# Minibinder variants against a barstar domain protein

The target was a barstar (barnase inhibitor) domain-containing protein from Burkholderiaceae.

Target sequence: MNDRLNVVWADVAGKMNDVSRDQLPAYLTLCVDDLGSDIVVVDLRPVSGQPEAMSLMAQRLAFPDYFGGNLDALFDVVSERVAVDVASQNSTPQTWLFKSSAAQSKMLFPIADTLRDAMSESAGVAVSVLWMTLS

Starting binder: SLEAAWRRLSPNNQRLLREAFSRSDTLAEDLEAIRRAGLSLAESFDRIEEIIERLVGDDEAIAVAAILLPFLKDGYDPETIYEIVRSQ

All structures and binding effects described here were computed, and none was measured.

## The target's helix and neighboring strands

The first variant combined Arg8 to Tyr, Phe45 to His, Ile62 to Thr and Ala66 to Leu. The likely effect was much weaker binding than the starting design's. Originally, Arg8 hydrogen-bonded to the backbone of target Asp33, while Phe45, Ile62 and Ala66 covered target Pro25, Leu28 and Leu97. The variant could not be placed reliably. Polar side chains may have suited that nonpolar surface poorly, or Leu66 may have crowded it.

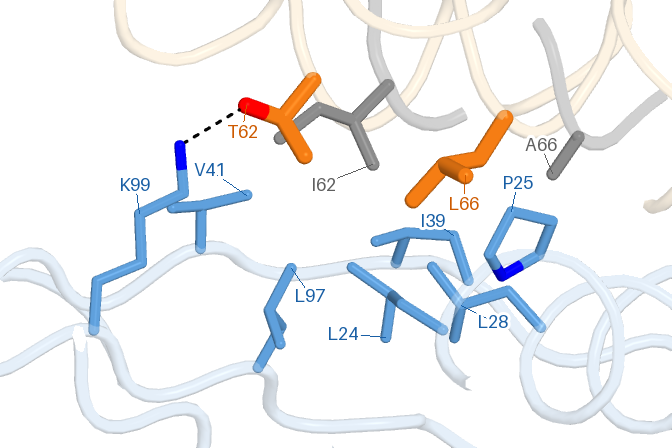
Binder Ile62 to Thr and Ala66 to Leu near target Leu28, Ile39 and Leu97, with old side chains gray, new ones orange and target residues blue. Only one of the repeated predictions is pictured each time, with dashes for its possible hydrogen bonds; the text counts only contacts that most of the models share.

With Ser10 to Thr, Asn12 to Thr, Ala42 to Leu and Ile67 to Val, the binder was a stronger predicted hit than the starting design. Thr10 kept serine's hydrogen bond to target Asp38 and added contact with target Thr92. Thr12 also hydrogen-bonded to Asp38, which the asparagine had only grazed. Threonine offers a hydroxyl for a carboxylate and a methyl for packing, which plausibly suited this spot.

Leu42 settled against target Asp22 and Pro25, which alanine had scarcely reached, and Val67 kept the contact with target Val32. Elsewhere, binder Asp59 lost its salt bridge to target Arg60 and lay near target Asp43. No single mutation could be credited, and all four were carried forward.

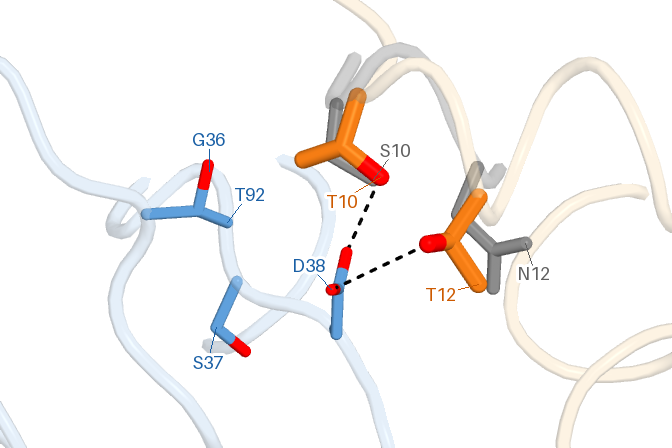
Binder Ser10 to Thr and Asn12 to Thr beside target Ser37, Asp38 and Thr92.

Leu39 to Asp, Leu41 to Phe, Phe45 to Ile and Ala63 to Ser together presumably made the binder far inferior to the best design so far. Leu41 had touched target Asp3, Arg4, Pro25 and Ala26, but Phe41 held no lasting contact, nor did Asp39. Ile45 retained Pro25 without the ring's reach to target Arg21 and Leu28, and Ser63 loosened the contact with target Ile39. Side-chain shape seemed to matter as well as hydrophobicity.

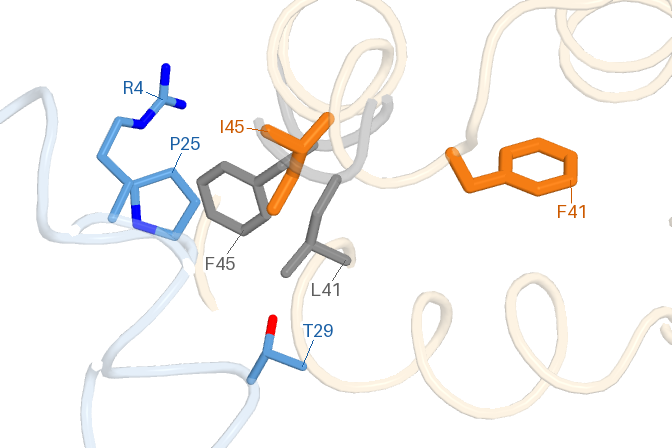
Binder Leu41 to Phe and Phe45 to Ile near target Arg4, Pro25 and Thr29, with the old binder overlaid on the new placement.

## The strands and the loop at Ser37

The expected effect of Leu9 to Met, Leu39 to Arg, Ser40 to Lys and Asp59 to Leu was much weaker binding. The first three positions had been marginal, and their longer replacements found no firm partner. Asp59 had rested on target Val41, whereas Leu59 only brushed it. Binder Val67 also lost target Val32, and the variant was dropped.

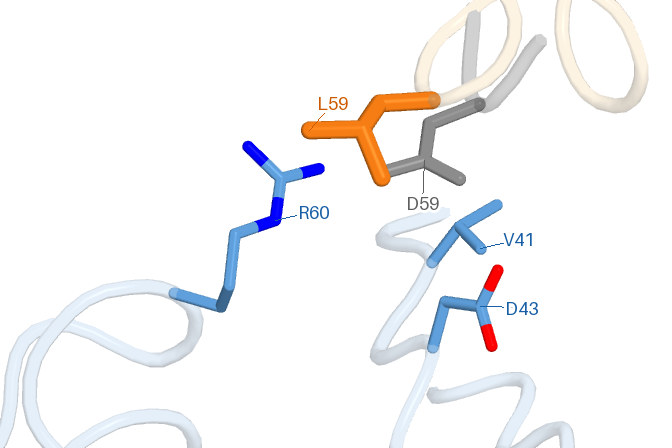
Binder Asp59 to Leu near target Val41, Asp43 and Arg60.

With Asn13 to Asp alone, the binder was a far weaker predicted hit than the best design so far. Asn13 had hydrogen-bonded to the backbone of target Ser37, and the variant had no dependable binding arrangement. Aspartate is nearly the same size, but it cannot donate a hydrogen bond as the amide can, and it would bring negative charge near target Asp38. Either difference could explain the loss.

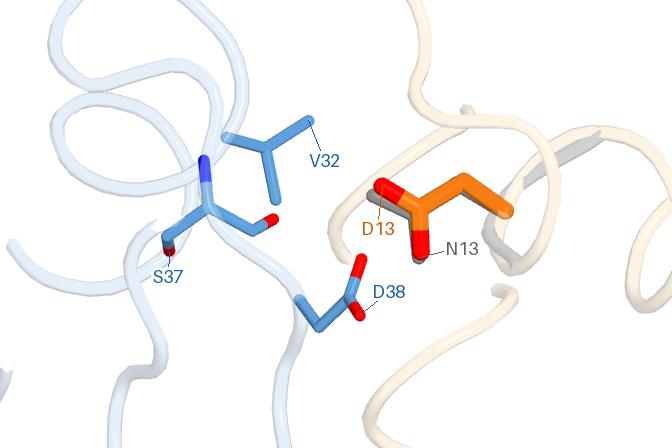
Binder Asn13 to Asp near target Val32, Ser37 and Asp38, with the variant overlaid on the earlier design's placement.

## The helix from Arg21 to Asp33 and the target's N-terminus

Leu39 to Met, Asp59 to Glu, Ala66 to Asp and Leu69 to Met presumably left the binder far inferior to the best design so far. No trustworthy complex emerged. Leu39 and Leu69 had made only glancing contacts, while Asp59 and Ala66 had sat against target Val41 and Leu28, respectively. Burying a carboxylate against leucine is costly, so Asp66 was a reasonable but unproven suspect.

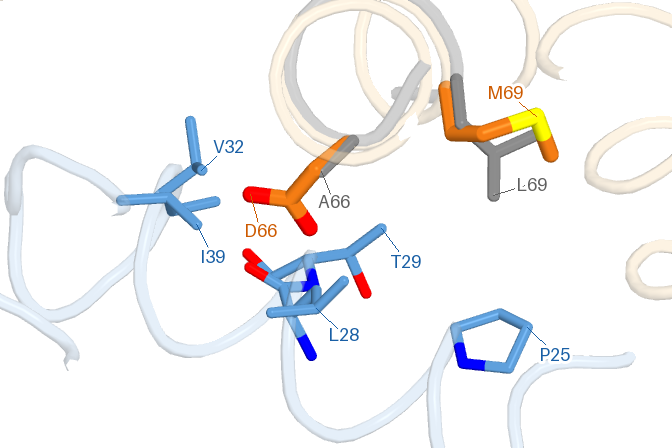
Binder Ala66 to Asp and Leu69 to Met near target Pro25, Leu28 and Thr29, with the variant overlaid on the earlier design's placement.

The likely effect of Leu42 to Met, Asp46 to Asn, Glu49 to Ala and Ala66 to Gln was a steep fall in binding. The mutations removed both acids that had paired with target Arg21, and the binder's position became uncertain. Leucine, aspartate and glutamine at position 66 had each now accompanied that uncertainty, suggesting little room beside target Leu28, although none was tested alone.

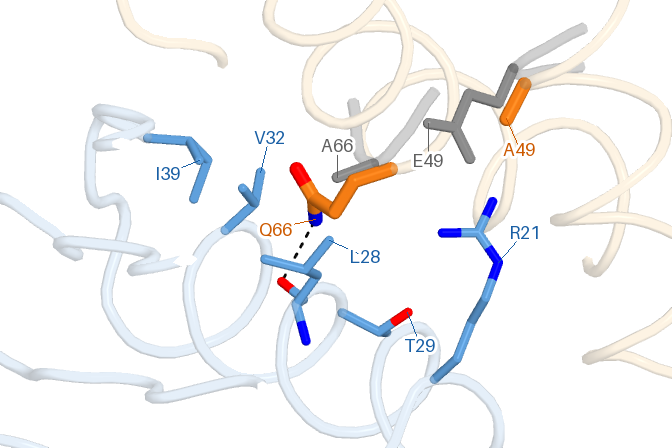
Binder Ala66 to Gln and Glu49 to Ala with target Arg21, Leu28 and Val32.

With Ser40 to Tyr, Leu42 to Arg, Ala63 to Met and Pro70 to Asn, the binder was a much weaker predicted hit, despite several new contacts. Tyr40 reached target Asn2, and Met63 extended to target Asp38. Arg42 formed a salt bridge with target Asp22 but approached the positive target Arg21. Asn70 hydrogen-bonded to the backbone of target Thr29 and gave up proline's contact with target Asp33. Meanwhile, binder Thr12 lost Asp38 and Thr10 lost target Thr92, which may have outweighed the gains.

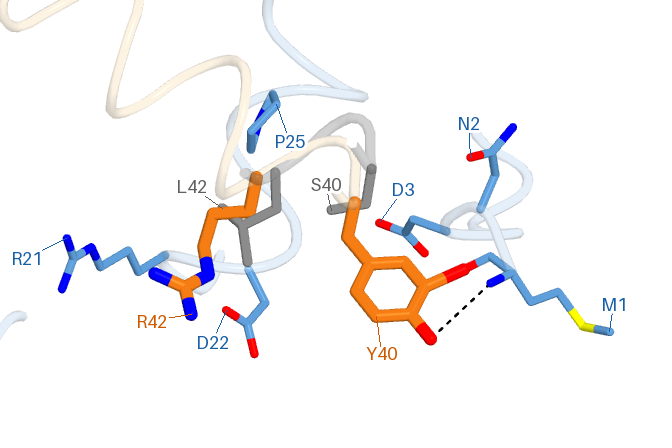
Binder Leu42 to Arg and Ser40 to Tyr near target Asn2, Arg21 and Asp22.

Leu41 to Thr, Phe45 to Gly, Asp46 to Leu and Lys73 to Tyr presumably made the binder markedly inferior to the best design so far. Thr41 kept a backbone hydrogen bond to target Asp3 but none of leucine's packing, and Gly45 left the ring's place empty. Leu46 and Tyr73 traded salt bridges with target Arg21 and Asp3, respectively, for simple contact with Arg21 and with target Asn2 and Arg4. Losing both nonpolar coverage and charge pairing probably accounted for the decline.

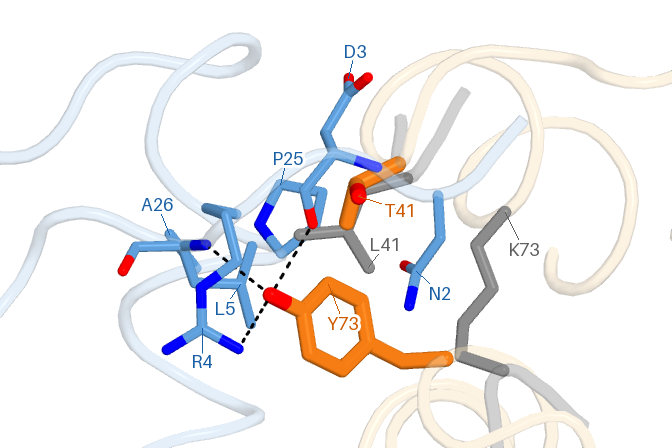
Binder Leu41 to Thr and Lys73 to Tyr near target Asn2, Asp3, Arg4 and Pro25.

The computed effect of Ser40 to Asn, Asp46 to Glu, Glu49 to Asp and Val67 to Lys was much weaker binding, and the complex could not be modelled with confidence. The acids facing target Arg21 kept their charge but changed length, which could have upset their geometry. Lys67 also put a long, charged side chain where valine had met the nonpolar target Val32.

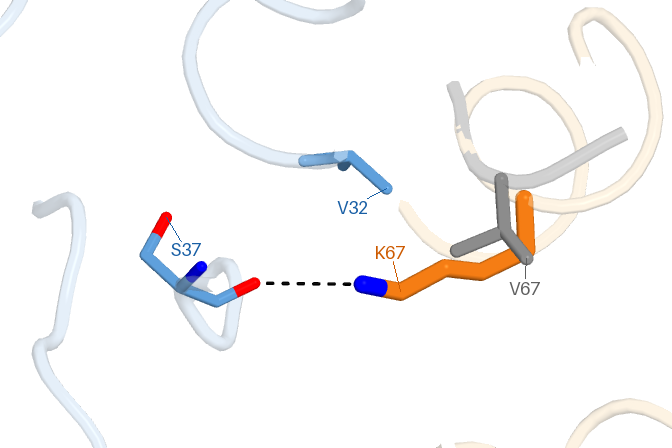
Binder Val67 to Lys near target Val32 and Ser37.

With Glu49 to Leu alone, the binder was a stronger predicted hit than the best design so far. Glu49 had formed a salt bridge with target Arg21, which Leu49 only skimmed, while binder Asp46 kept its own pairing. Phe45 gained contact with target Leu24. However, Leu41 lost its backbone hydrogen bond to target Asp3, and binder Asp74 came near the like-charged target Asp33.

The contacts did not clearly explain the gain. One acid may have been enough for Arg21, and leucine may have supported the binder's helix or the seating of Phe45. Leu49 was carried forward.

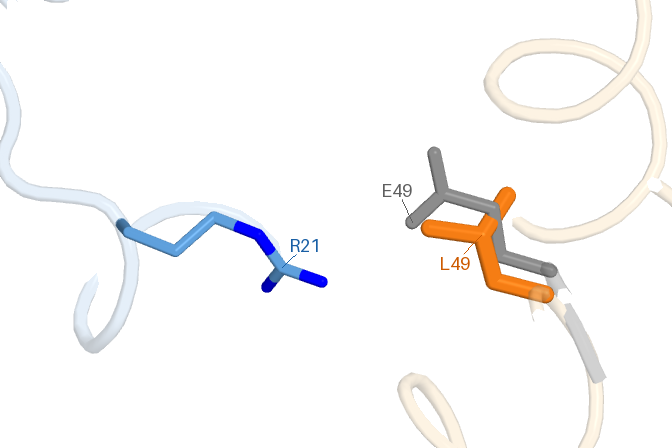
Binder Glu49 to Leu beside target Arg21.

Thr10 to Ile, Leu41 to Ala, Phe45 to Met and Leu69 to Met presumably made the binder far inferior to the new best design. Lacking a hydroxyl, Ile10 lost target Asp38, and Ala41 no longer covered target Pro25 and Ala26. Met45 kept target Pro25 and Leu28 but not Arg21 or Leu24. Met69 met target Thr29, Val32 and Asp33 instead of Pro25. The binder docked differently, possibly because several anchors had weakened together.

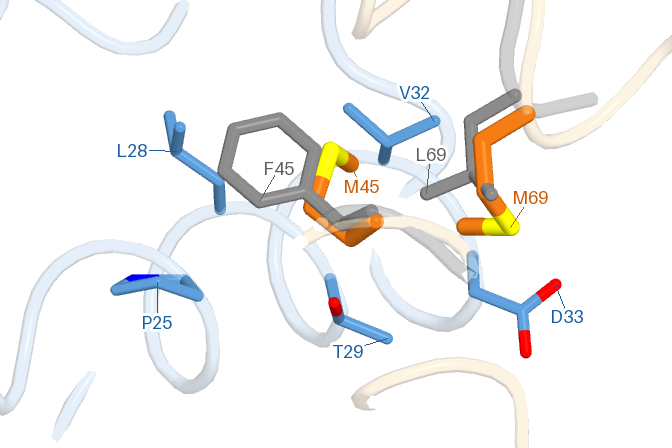
Binder Phe45 to Met and Leu69 to Met near target Pro25, Leu28 and Val32, with the old binder overlaid on the new placement.

## The surface around Val41

The likely effect of Leu42 to Glu, Phe45 to Trp, Asp59 to Glu and Leu69 to Lys was a sharp weakening of binding. No reliable arrangement was found. Leu42, Phe45 and Leu69 had all touched target Pro25, which would now face charged groups and a bulkier ring. Glu42 could also have repelled target Asp22, and Glu59 kept a negative charge near target Asp43.

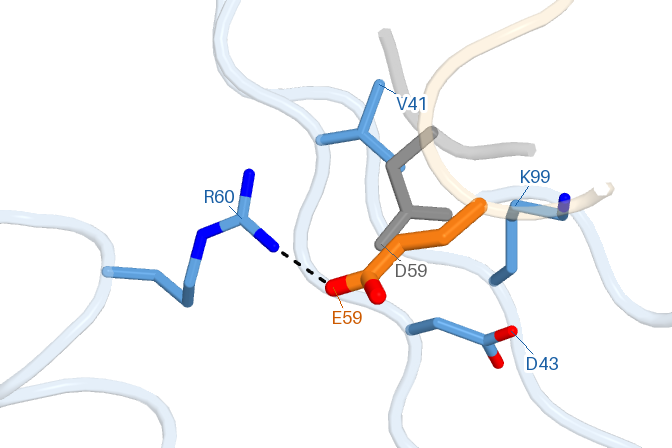
Binder Asp59 to Glu near target Val41, Asp43, Arg60 and Lys99.

With Leu41 to Gln, Leu42 to Arg, Asp46 to Val and Asp59 to Tyr, the binder was a far weaker predicted hit. Tyr59 lay against target Val41 and Arg60. Arg42 again paired with target Asp22, but it lost target Pro25. Gln41 lost target Ala26, and Val46 could not replace the salt bridge to target Arg21. The binder shifted, drawing Phe45 off target Arg21 and Leu24, and the new contacts apparently did not compensate.

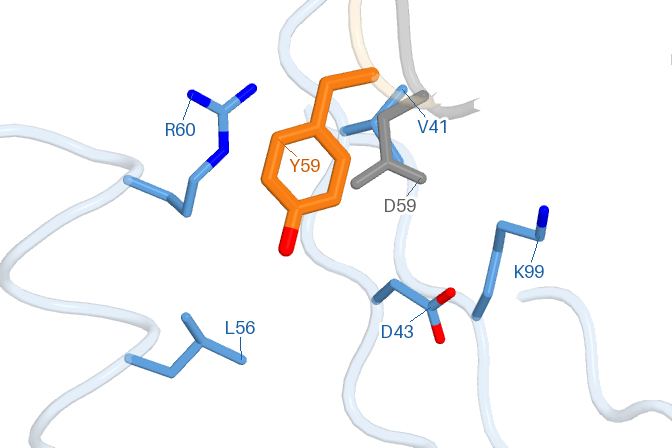
Binder Asp59 to Tyr near target Val41, Asp43 and Arg60.

Asp59 to Leu on its own presumably made the binder far inferior to the best design so far. It removed a negative charge near target Asp43, but leucine made only faint contact with target Val41, where aspartate had sat snugly. The short acid may have fitted better or benefited from the nearby target Arg60 and Lys99. Removing an apparent repulsion was not enough.

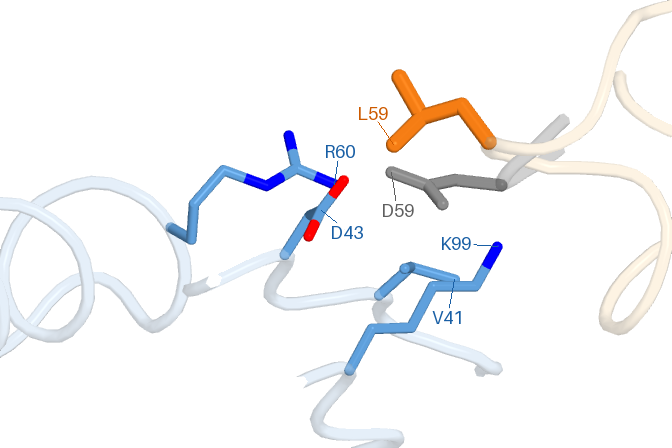
Binder Asp59 to Leu among target Val41, Asp43, Arg60 and Lys99.

The predicted effect of Ile62 to Gly was much weaker binding. Ile62 had spanned target Val41, Leu97 and Lys99, whereas glycine only grazed target Leu28. Binder Phe45 also lost target Arg21. Removing the side chain probably left a hollow against the target's strands, and glycine may have loosened the binder's helix.

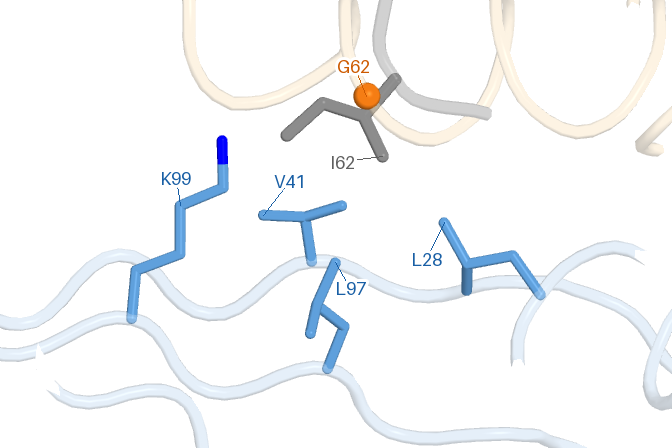
Binder Ile62 to Gly near target Leu28, Val41, Leu97 and Lys99.

## What the target wants from a binder

The best design overall carried Ser10 to Thr, Asn12 to Thr, Ala42 to Leu, Glu49 to Leu and Ile67 to Val. It was predicted to bind better than the starting design, through a confidently modelled interface.

Final binder: SLEAAWRRLTPTNQRLLREAFSRSDTLAEDLEAIRRAGLSLLESFDRILEIIERLVGDDEAIAVAAVLLPFLKDGYDPETIYEIVRSQ

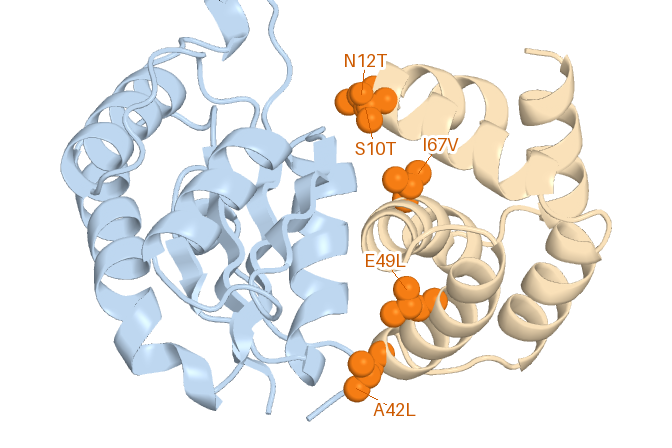
The whole final complex, with the target pale blue, the binder pale orange and the side chains that differ from the start as orange spheres.

The predictions favored a closely fitted nonpolar center. Binder Leu41, Leu42, Phe45 and Leu69 surrounded target Pro25, and Ile62 covered target Val41, Leu97 and Lys99. Small Ala63 and Ala66 faced target Ile39 and Leu28, while Pro70 met target Thr29 and Asp33.

Around that center, they favored hydrogen-bond donors: binder Thr10 and Thr12 for target Asp38, and Asn13 for the backbone of target Ser37. They also favored aspartate over leucine at binder position 59, and Asp46 facing target Arg21 with leucine rather than a second acid at position 49.

Single mutations gave the clearest things to avoid: Asp13, Leu59 and Gly62 in the binder. Combined mutations argued less firmly against replacing Phe45 or Leu41, enlarging Ala66, or adding charge to the nonpolar center. New contacts at the rim did not improve predicted binding when established ones were lost with them.